# Mutating a nanobody against a polymerase beta nucleotidyltransferase domain-containing protein

The target was a bacterial polymerase beta nucleotidyltransferase domain-containing protein, possibly just one domain of it.

Target sequence: MLIYQDFIIEKLSHLKPKLIIIFGSYAKNSYHSRSDIDIAFYSEVKIDNYQRWLLAQDIAMGLNIDVDLVDMQSANDVLRFEIASTGKVILNKNMDSFLDRCYTSYFVLNEDRKEILEHYDR

Starting nanobody, numbered sequentially along the chain: QVQLQESGGGLVAAGGSLRLSCAASGNTSNILLMGWYRQAPGKERELVASILGPDFTRYADSVKGRFTISRDNAKNTVYLAMASLKPEDTAVYYCAAGDLESLLAAEDSDEMYAYWGQGTQVTVSS

The two are predicted to dock like this:
């Protein structure tokens, strides 16, 4: 287990998370003087937006970078798909079925939207 | 680009103490991880201690309780306080640092460190 993974897991441990995923892209910000990290979690313990923000700030102080913390229970299907398809999983406690649903439900629920976006992005 | 410069190595008697310093310069705002490696003659380089952020640390078992890593974030400087030194601690000590990209790309601990110093010799006489 790499030291930064242990740090993030320890900081989130009171949430008893079943899933922790690092997502987003540092490389796309090569012109910025600062970098950020996006961290997604799944937990059955609920926290409100303010407590999630405080936790993100605590992690940011320990890493000395900006941190976004995303609760996957609150994330929409587009964001869940992005996290599941592009993220680096650092903790997974039997959440493969949930990840599969993040992947497949996006396509089922957004078939028309995907087709429209492909036309505009093409 | 980050440059690392070690200092504080030298000759010390067994049981003695020594403090290594490593100053980081250049584009240091992205440095999340700093650490100390050592390489004794005829041996592979090994991790001695690492520090993530201001105070999240790890140590090799061979140095626990004798060595302390610390970091001065205001000066981008990492230290290794070495106490109760033994002849087997004789080695070249290297400062190393990692940025976010290197941490996320790494599959093992050594791959987290993208930047390395030139090394400083520590010799412990019996």
């Amino acid at each position: 287990m790499l030291i930064y993974q242990d740090f993030i897991i320890e900081k989130l441990s009171h949430l008893k998370p079943k899933l922790i995923i690092i997502f987003g892209s540092y490389a796309k910000n090569s012109y910025h003087s600062r970098s950020d990290i996006d961290i997604a979690f799944y937990s059955e313990v609920k926290i409100d937006n303010y407590q999630r923000w405080l936790l993100a700030q605590d992690i940011a102080m320990g890493l000395n970078i900006d941190v976004d913390l995303v609760d996957m229970q609150s994330a929409n299907d587009v964001l869940r798909f992005e996290i599941a398809s592009t993220g680096k999983v650092i903790l997974n406690k039997n959440m493969d079925s949930f990840l599969d649903r993040c992947y497949t439900s996006y396509f089922v629920l957004n078939e028309d939207r995907k087709e429209i976006l492909e036309h505009y992005d093409r | 680009q980050v440059q690392l410069q070690e200092s504080g190595g030298g000759l010390v008697a067994a049981g003695g103490s020594l403090r290594l310093s490593c100053a980081a310069s250049g584009n240091t705002s992205n440095i999340l991880l700093m650490g100390w490696y050592r390489q004794a003659p005829g041996k592979e380089r090994e991790l001695v201690a690492s520090i993530l952020g201001p105070d999240f640390t790890r140590y090799a078992d061979s140095v626990k309780g004798r060595f302390t890593i610390s970091r001065d974030n205001a000066k981008n400087t990492v230290y290794l306080a070495m106490a109760s030194l033994k002849p087997e601690d004789t080695a070249v000590y290297y400062c190393a640092a990692g940025d976010l990209e290197s941490l996320l790309a790494a599959e093992d601990s050594d791959e987290m460190y993208a930047y390395w110093g030139q090394g400083t010799q520590v010799t412990v006489s019996s």

All structures and binding changes described here were predicted by computation, not observed in experiments.

## Round 1: N30T and G53F

The starting nanobody served as the first reference. Its N30, in CDR1, grazed target S33 and S35, while G53, in CDR2, grazed target G62. Mutating them to threonine and phenylalanine was strongly disfavored by the calculation, and no reliable pose emerged. A ring may not fit where glycine sat, although the threonine could also have contributed.

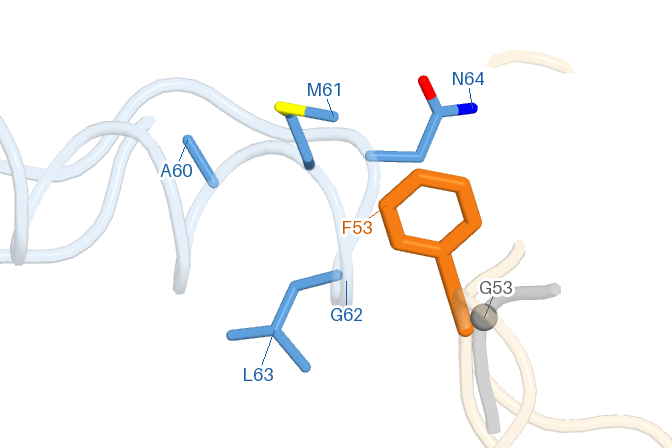
G53F overlaid on the earlier pose near target M61, G62 and L63, with the old side chain gray, the new one orange and target residues blue. In every panel, a dashed line is a polar contact in that particular model; the text goes by what most predictions agree on, which may be fewer bonds.

## Round 2: L52G and R58G

In CDR2, L52 nestled against target I3, Y4, F7 and L63, and R58 touched target I3 while forming a salt bridge with D6. Replacing both with glycine was predicted to be very damaging. The binder could not be placed with confidence, plausibly because the mutations emptied a hydrophobic contact and made the loop more flexible.

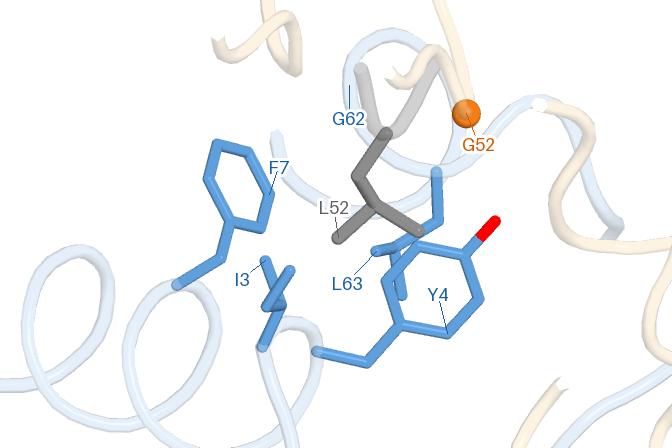
L52G beside target I3, Y4, F7 and L63.

## Round 3: L52F and L103R

Binder L52, facing the same hydrophobic cluster, became phenylalanine. CDR3's L103, which lay against target Y4 and made a backbone hydrogen bond to it, became arginine. The variant underperformed badly in silico and lacked a dependable pose. Crowding at 52 or a charge in nonpolar surroundings at 103 could each explain this.

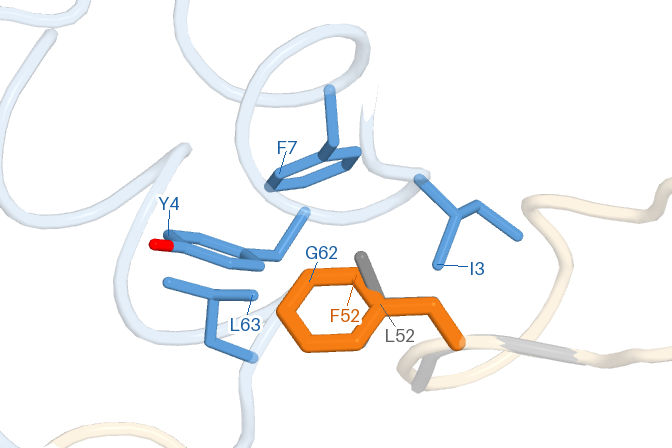
L52F overlaid on the earlier pose, with target I3, Y4, F7 and L63.

## Round 4: M112F

M112, in CDR3, rested on target L2, I3 and Y4. Phenylalanine here was disfavored by the calculation. The ring made no lasting target contact, and binder L104 lost both its contact with target I22 and its backbone hydrogen bond to K88. Binder E111 gained contact with target L2 and a hydrogen bond to the I3 backbone, apparently too little compensation. Flexible methionine probably followed this surface better than a rigid ring could.

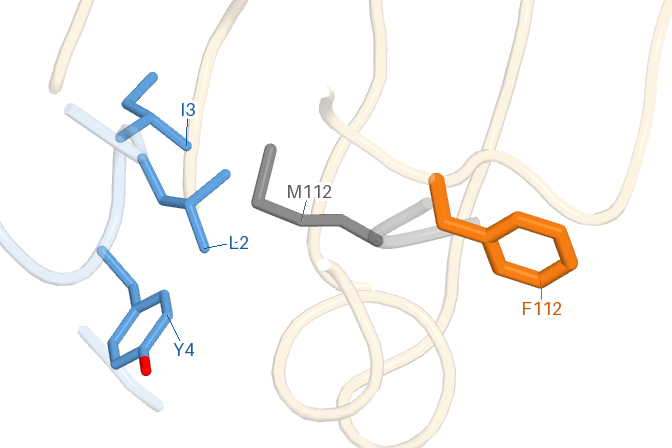
M112F next to target L2, I3 and Y4.

## Round 5: L32F and F56L

CDR1's L32 leaned on target I65, and CDR2's F56 covered target I3, D6 and F7. Swapping their residue types was predicted to be highly damaging, leaving the binding pose uncertain. Both positions stayed hydrophobic, so shape may have mattered at one or both.

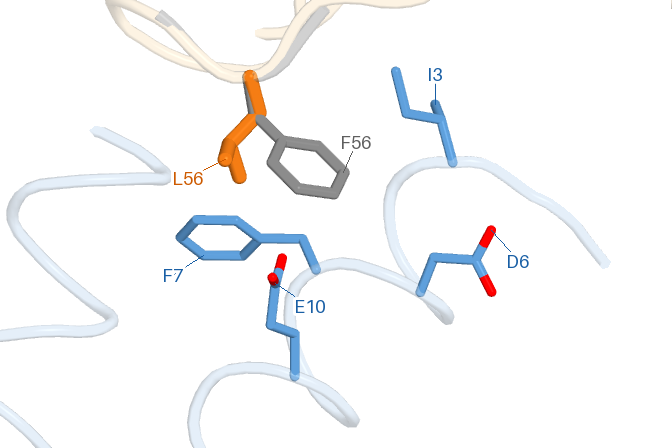
F56L overlaid on the earlier pose, with target I3, D6, F7 and E10.

## Round 6: R58L

Binder R58, which touched target I3 and paired with D6, was changed to leucine. This variant outperformed the reference in silico and replaced it. L58 kept the I3 contact, but the salt bridge disappeared, as did the contact between binder L104 and target I22. These losses did not explain the gain, though they suggested that the salt bridge was dispensable.

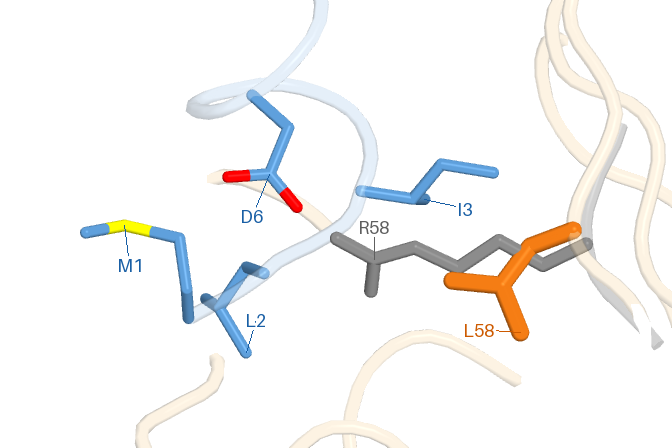
R58L near target M1, L2, I3 and D6.

## Round 7: L32V and L52E

Binder L32, against target I65, was shortened to valine, and L52, against target I3, Y4, F7 and L63, became glutamate. The calculation heavily disfavored the pair and produced no trustworthy pose. Burying a carboxylate among hydrophobic residues is usually costly, making L52E a likely but unproven cause.

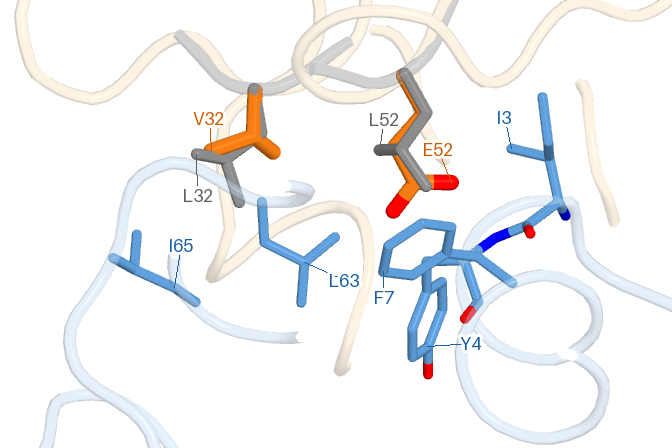
L52E and L32V overlaid on the earlier pose, with target I3, Y4, F7, L63 and I65.

## Round 8: G53D and S109N

Binder G53 brushed target G62, and CDR3's S109 brushed target M1 and L2. With aspartate and asparagine in their places, the design fell far below the reference in silico and had no well-defined pose. Such light contacts explained little, but position 53 may need glycine's small size or backbone freedom.

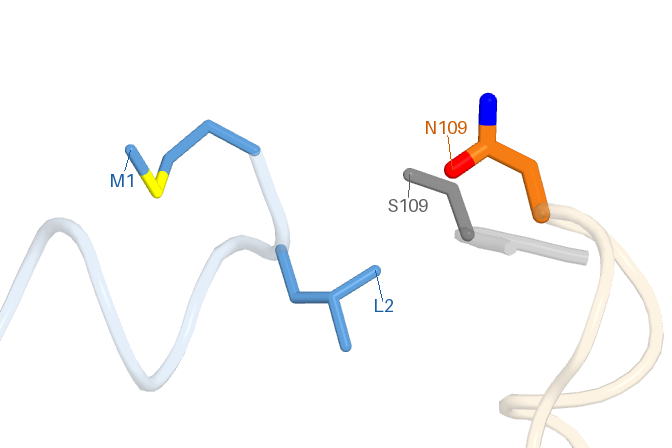
S109N overlaid on the earlier pose beside target M1 and L2.

## Round 9: L103I

Binder L103 lay against target Y4. Its isomer isoleucine underperformed in silico. I103 still touched Y4, and binder L104 gained contact with target I37, so the contacts offered no clear explanation. Branching closer to the backbone may have suited the loop less well.

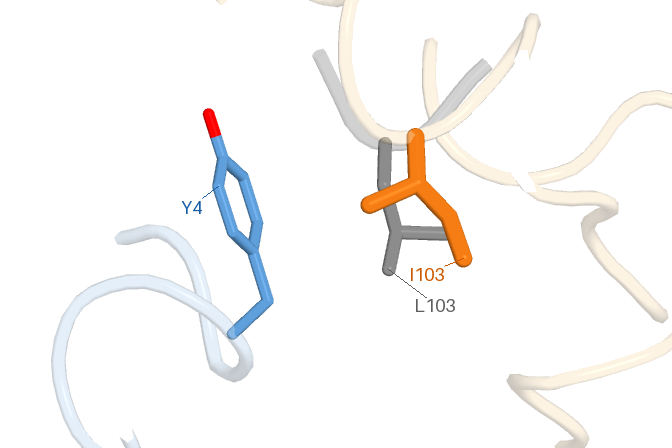
L103I beside target Y4.

## Round 10: L33D and L103I

Here L103I, facing target Y4, was combined with aspartate at CDR1's L33, which touched target I3. The combination was predicted to be severely damaging, and no convincing pose was found. Since L103I alone had cost less, the aspartate probably added to the harm by putting a charge against a nonpolar side chain.

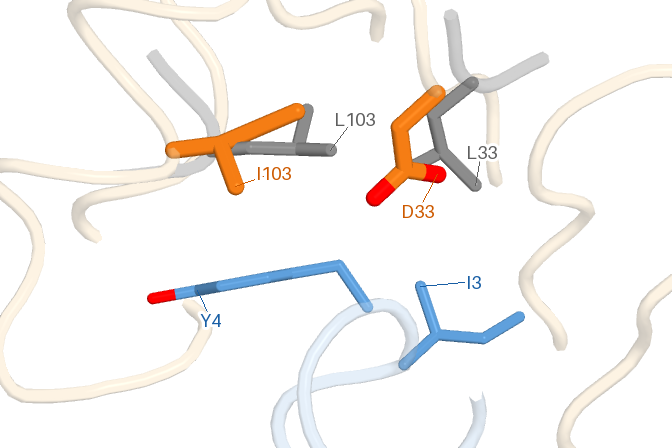
L103I and L33D with target I3 and Y4.

## Round 11: P54V and S109E

CDR2's P54 only skimmed target G62, as binder S109 did target M1 and L2. Valine and glutamate in these positions were favored by the calculation, and both joined L58 in the new reference.

V54 formed a backbone-to-backbone hydrogen bond with target G62, E109 lightly touched target L2, and binder L104 regained target I22. Unlike proline, valine has a backbone NH to donate, which offered a plausible reason for the gain, although neither mutation was tested alone.

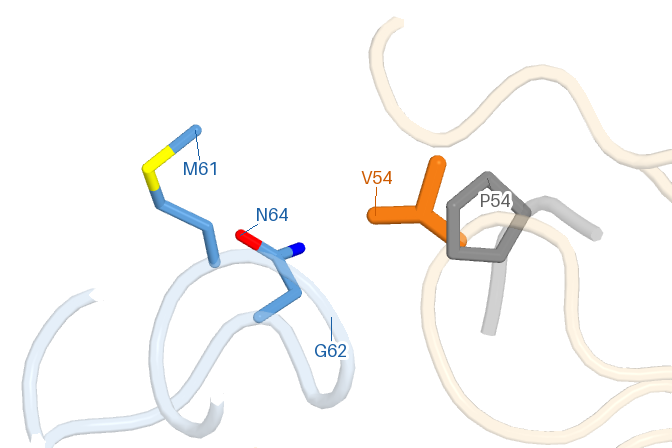
P54V near target M61, G62 and N64.

## Round 12: L33K

Binder L33, in contact with target I3, became lysine. On its own, this mutation underperformed by a wide margin in silico and left no credible pose. Together with the aspartate result, it suggested that the site wanted a nonpolar partner rather than a charge of either sign.

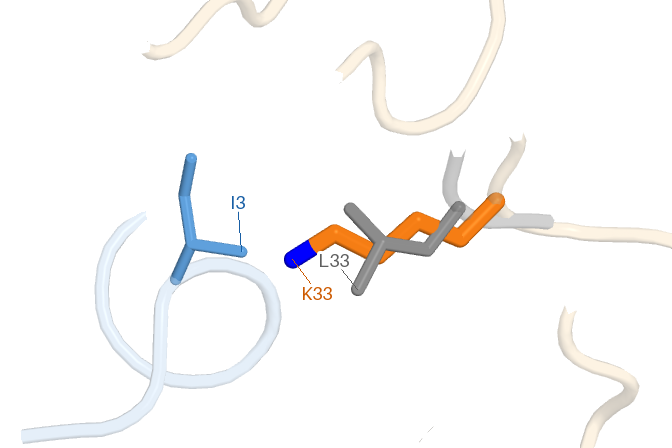
L33K beside target I3.

## Round 13: G53V and A106Y

Binder G53 sat lightly against target G62 and L63, and CDR3's A106 made a backbone hydrogen bond to target K88. Enlarging them to valine and tyrosine was strongly disfavored by the calculation, which could not settle on a pose. Either might have caused crowding. Every replacement of G53 had now fared poorly, though always alongside another mutation.

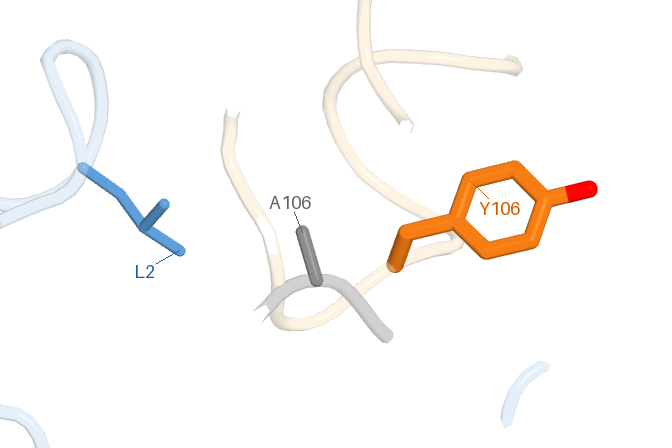
A106Y with target L2.

## Round 14: L32F and L104D

Binder L32 touched target I65, while CDR3's L104 contacted target Y4, I22 and Y26 and made a backbone hydrogen bond to K88. Introducing phenylalanine and aspartate, respectively, was predicted to be very damaging.

F32 shifted to target L63, and D104 traded the leucine's contacts for a salt bridge with target R34. Binder L58 and L100 gained contact with target I3 and I37, respectively, and E109 bonded to the I3 backbone. However, binder V54 lost its bond to target G62, and M112 left target I3. The new interactions probably could not replace the hydrophobic anchor at 104, though F32 may have shared the blame.

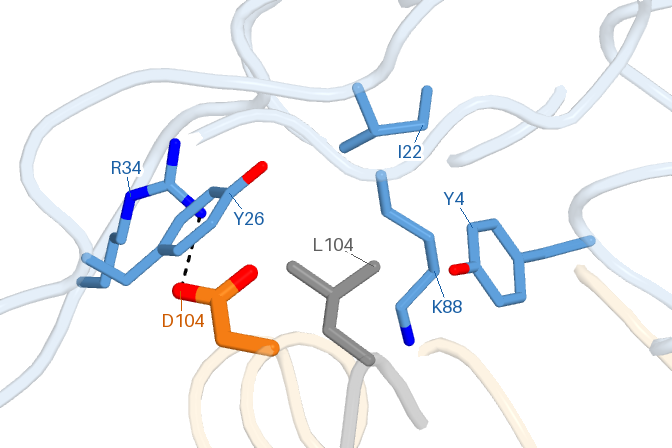
L104D among target Y4, I22, Y26, R34 and K88.

## Round 15: F56Y and L58R

Binder F56, lying over target I3, D6 and F7, became tyrosine, and L58, by now only grazing target I3, reverted to arginine. The pair was predicted to be advantageous and became the reference, with V54 and E109 retained.

Y56 contacted target I3, F7 and E10 and hydrogen-bonded to E10, while R58 restored its I3 contact and D6 salt bridge. Tyrosine likely suited this edge by keeping the ring while offering a hydroxyl to an acidic neighbor. The mutations were not separated, and round 6 cautioned against assuming that arginine helped by itself.

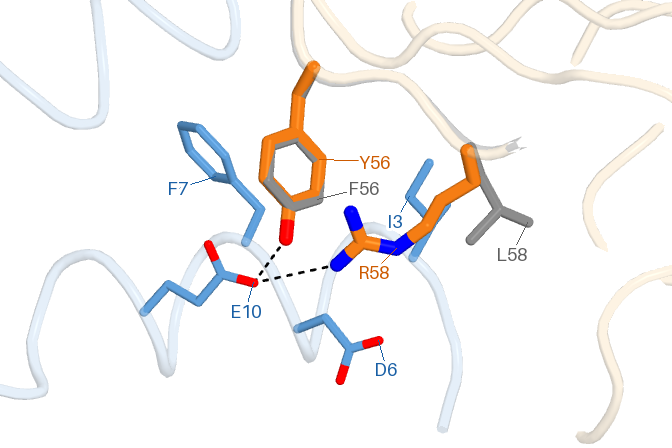
F56Y and L58R facing target I3, D6, F7 and E10.

## Round 16: L33Y

Binder L33, still against target I3, was changed to tyrosine. The calculation disfavored this by a large margin. Y33 held no consistent target contact. Binder V54 also lost its bond to target G62, L104 left target I22, and M112 left target Y4. Such widespread losses suggested that the bulky ring had disturbed the binder's seating.

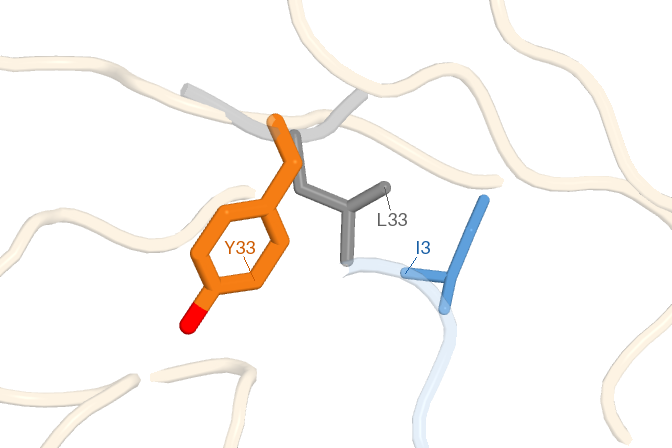
L33Y beside target I3.

## Round 17: L103W and E109I

Binder L103 rested on target Y4, and E109 skirted target M1, L2 and I3. With tryptophan and isoleucine there, the design greatly underperformed in silico. W103 reached target Y4, I37 and L63, I109 grazed target L2, and binder L104 gained target I37, but binder L33 lost target I3. The large ring may have displaced the binder despite touching more surface, although the loss of glutamate could also have mattered.

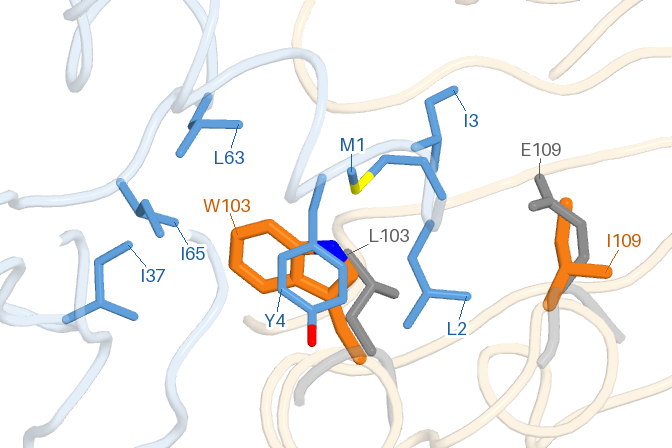
L103W and E109I with target L2, I3, Y4, I37 and L63.

## The resulting design

The best design was the reference from round 15, differing from the start by P54V, F56Y and S109E. It far outperformed the start in silico, and its interface was predicted with confidence.

Final sequence: QVQLQESGGGLVAAGGSLRLSCAASGNTSNILLMGWYRQAPGKERELVASILGVDYTRYADSVKGRFTISRDNAKNTVYLAMASLKPEDTAVYYCAAGDLESLLAAEDEDEMYAYWGQGTQVTVSS

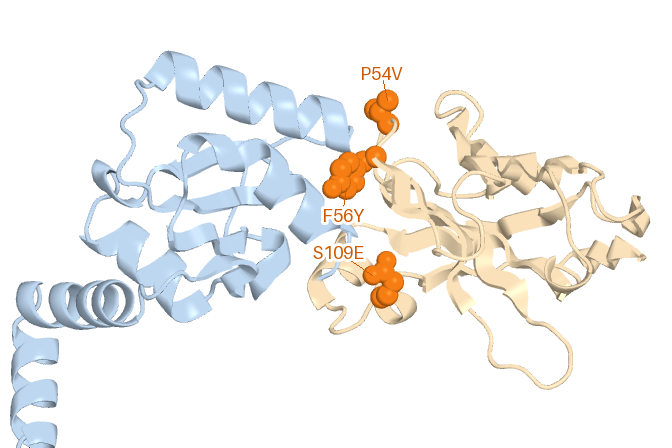
The final complex, with the target pale blue, the binder pale orange and side chains that differ from the start shown as orange spheres.

## What this target wants from a binder

The predictions favored aliphatic side chains over the target's hydrophobic patch around I3, Y4, F7 and L63. Binder L52 covered that patch, with L33 on target I3, L103 on Y4 and flexible M112 along L2 to Y4. Binder L104 extended the contact to target I22 and Y26, while L32 met target I65 and L100 met target D36.

Around this patch, the favored design made backbone hydrogen bonds from binder V54 to target G62, and from L104 and A106 to target K88. Binder Y56 supplied both a ring for target F7 and a hydroxyl for E10. Position 58 accommodated leucine or arginine, and glutamate at 109 was compatible with a gain despite little contact.

The predictions argued most directly against charge or a bulky ring at binder position 33, phenylalanine at 112 and isoleucine at 103. Evidence from paired mutations alone also favored keeping leucine at 32, 52 and 104, glycine at 53 and alanine at 106, and avoiding arginine or tryptophan at 103.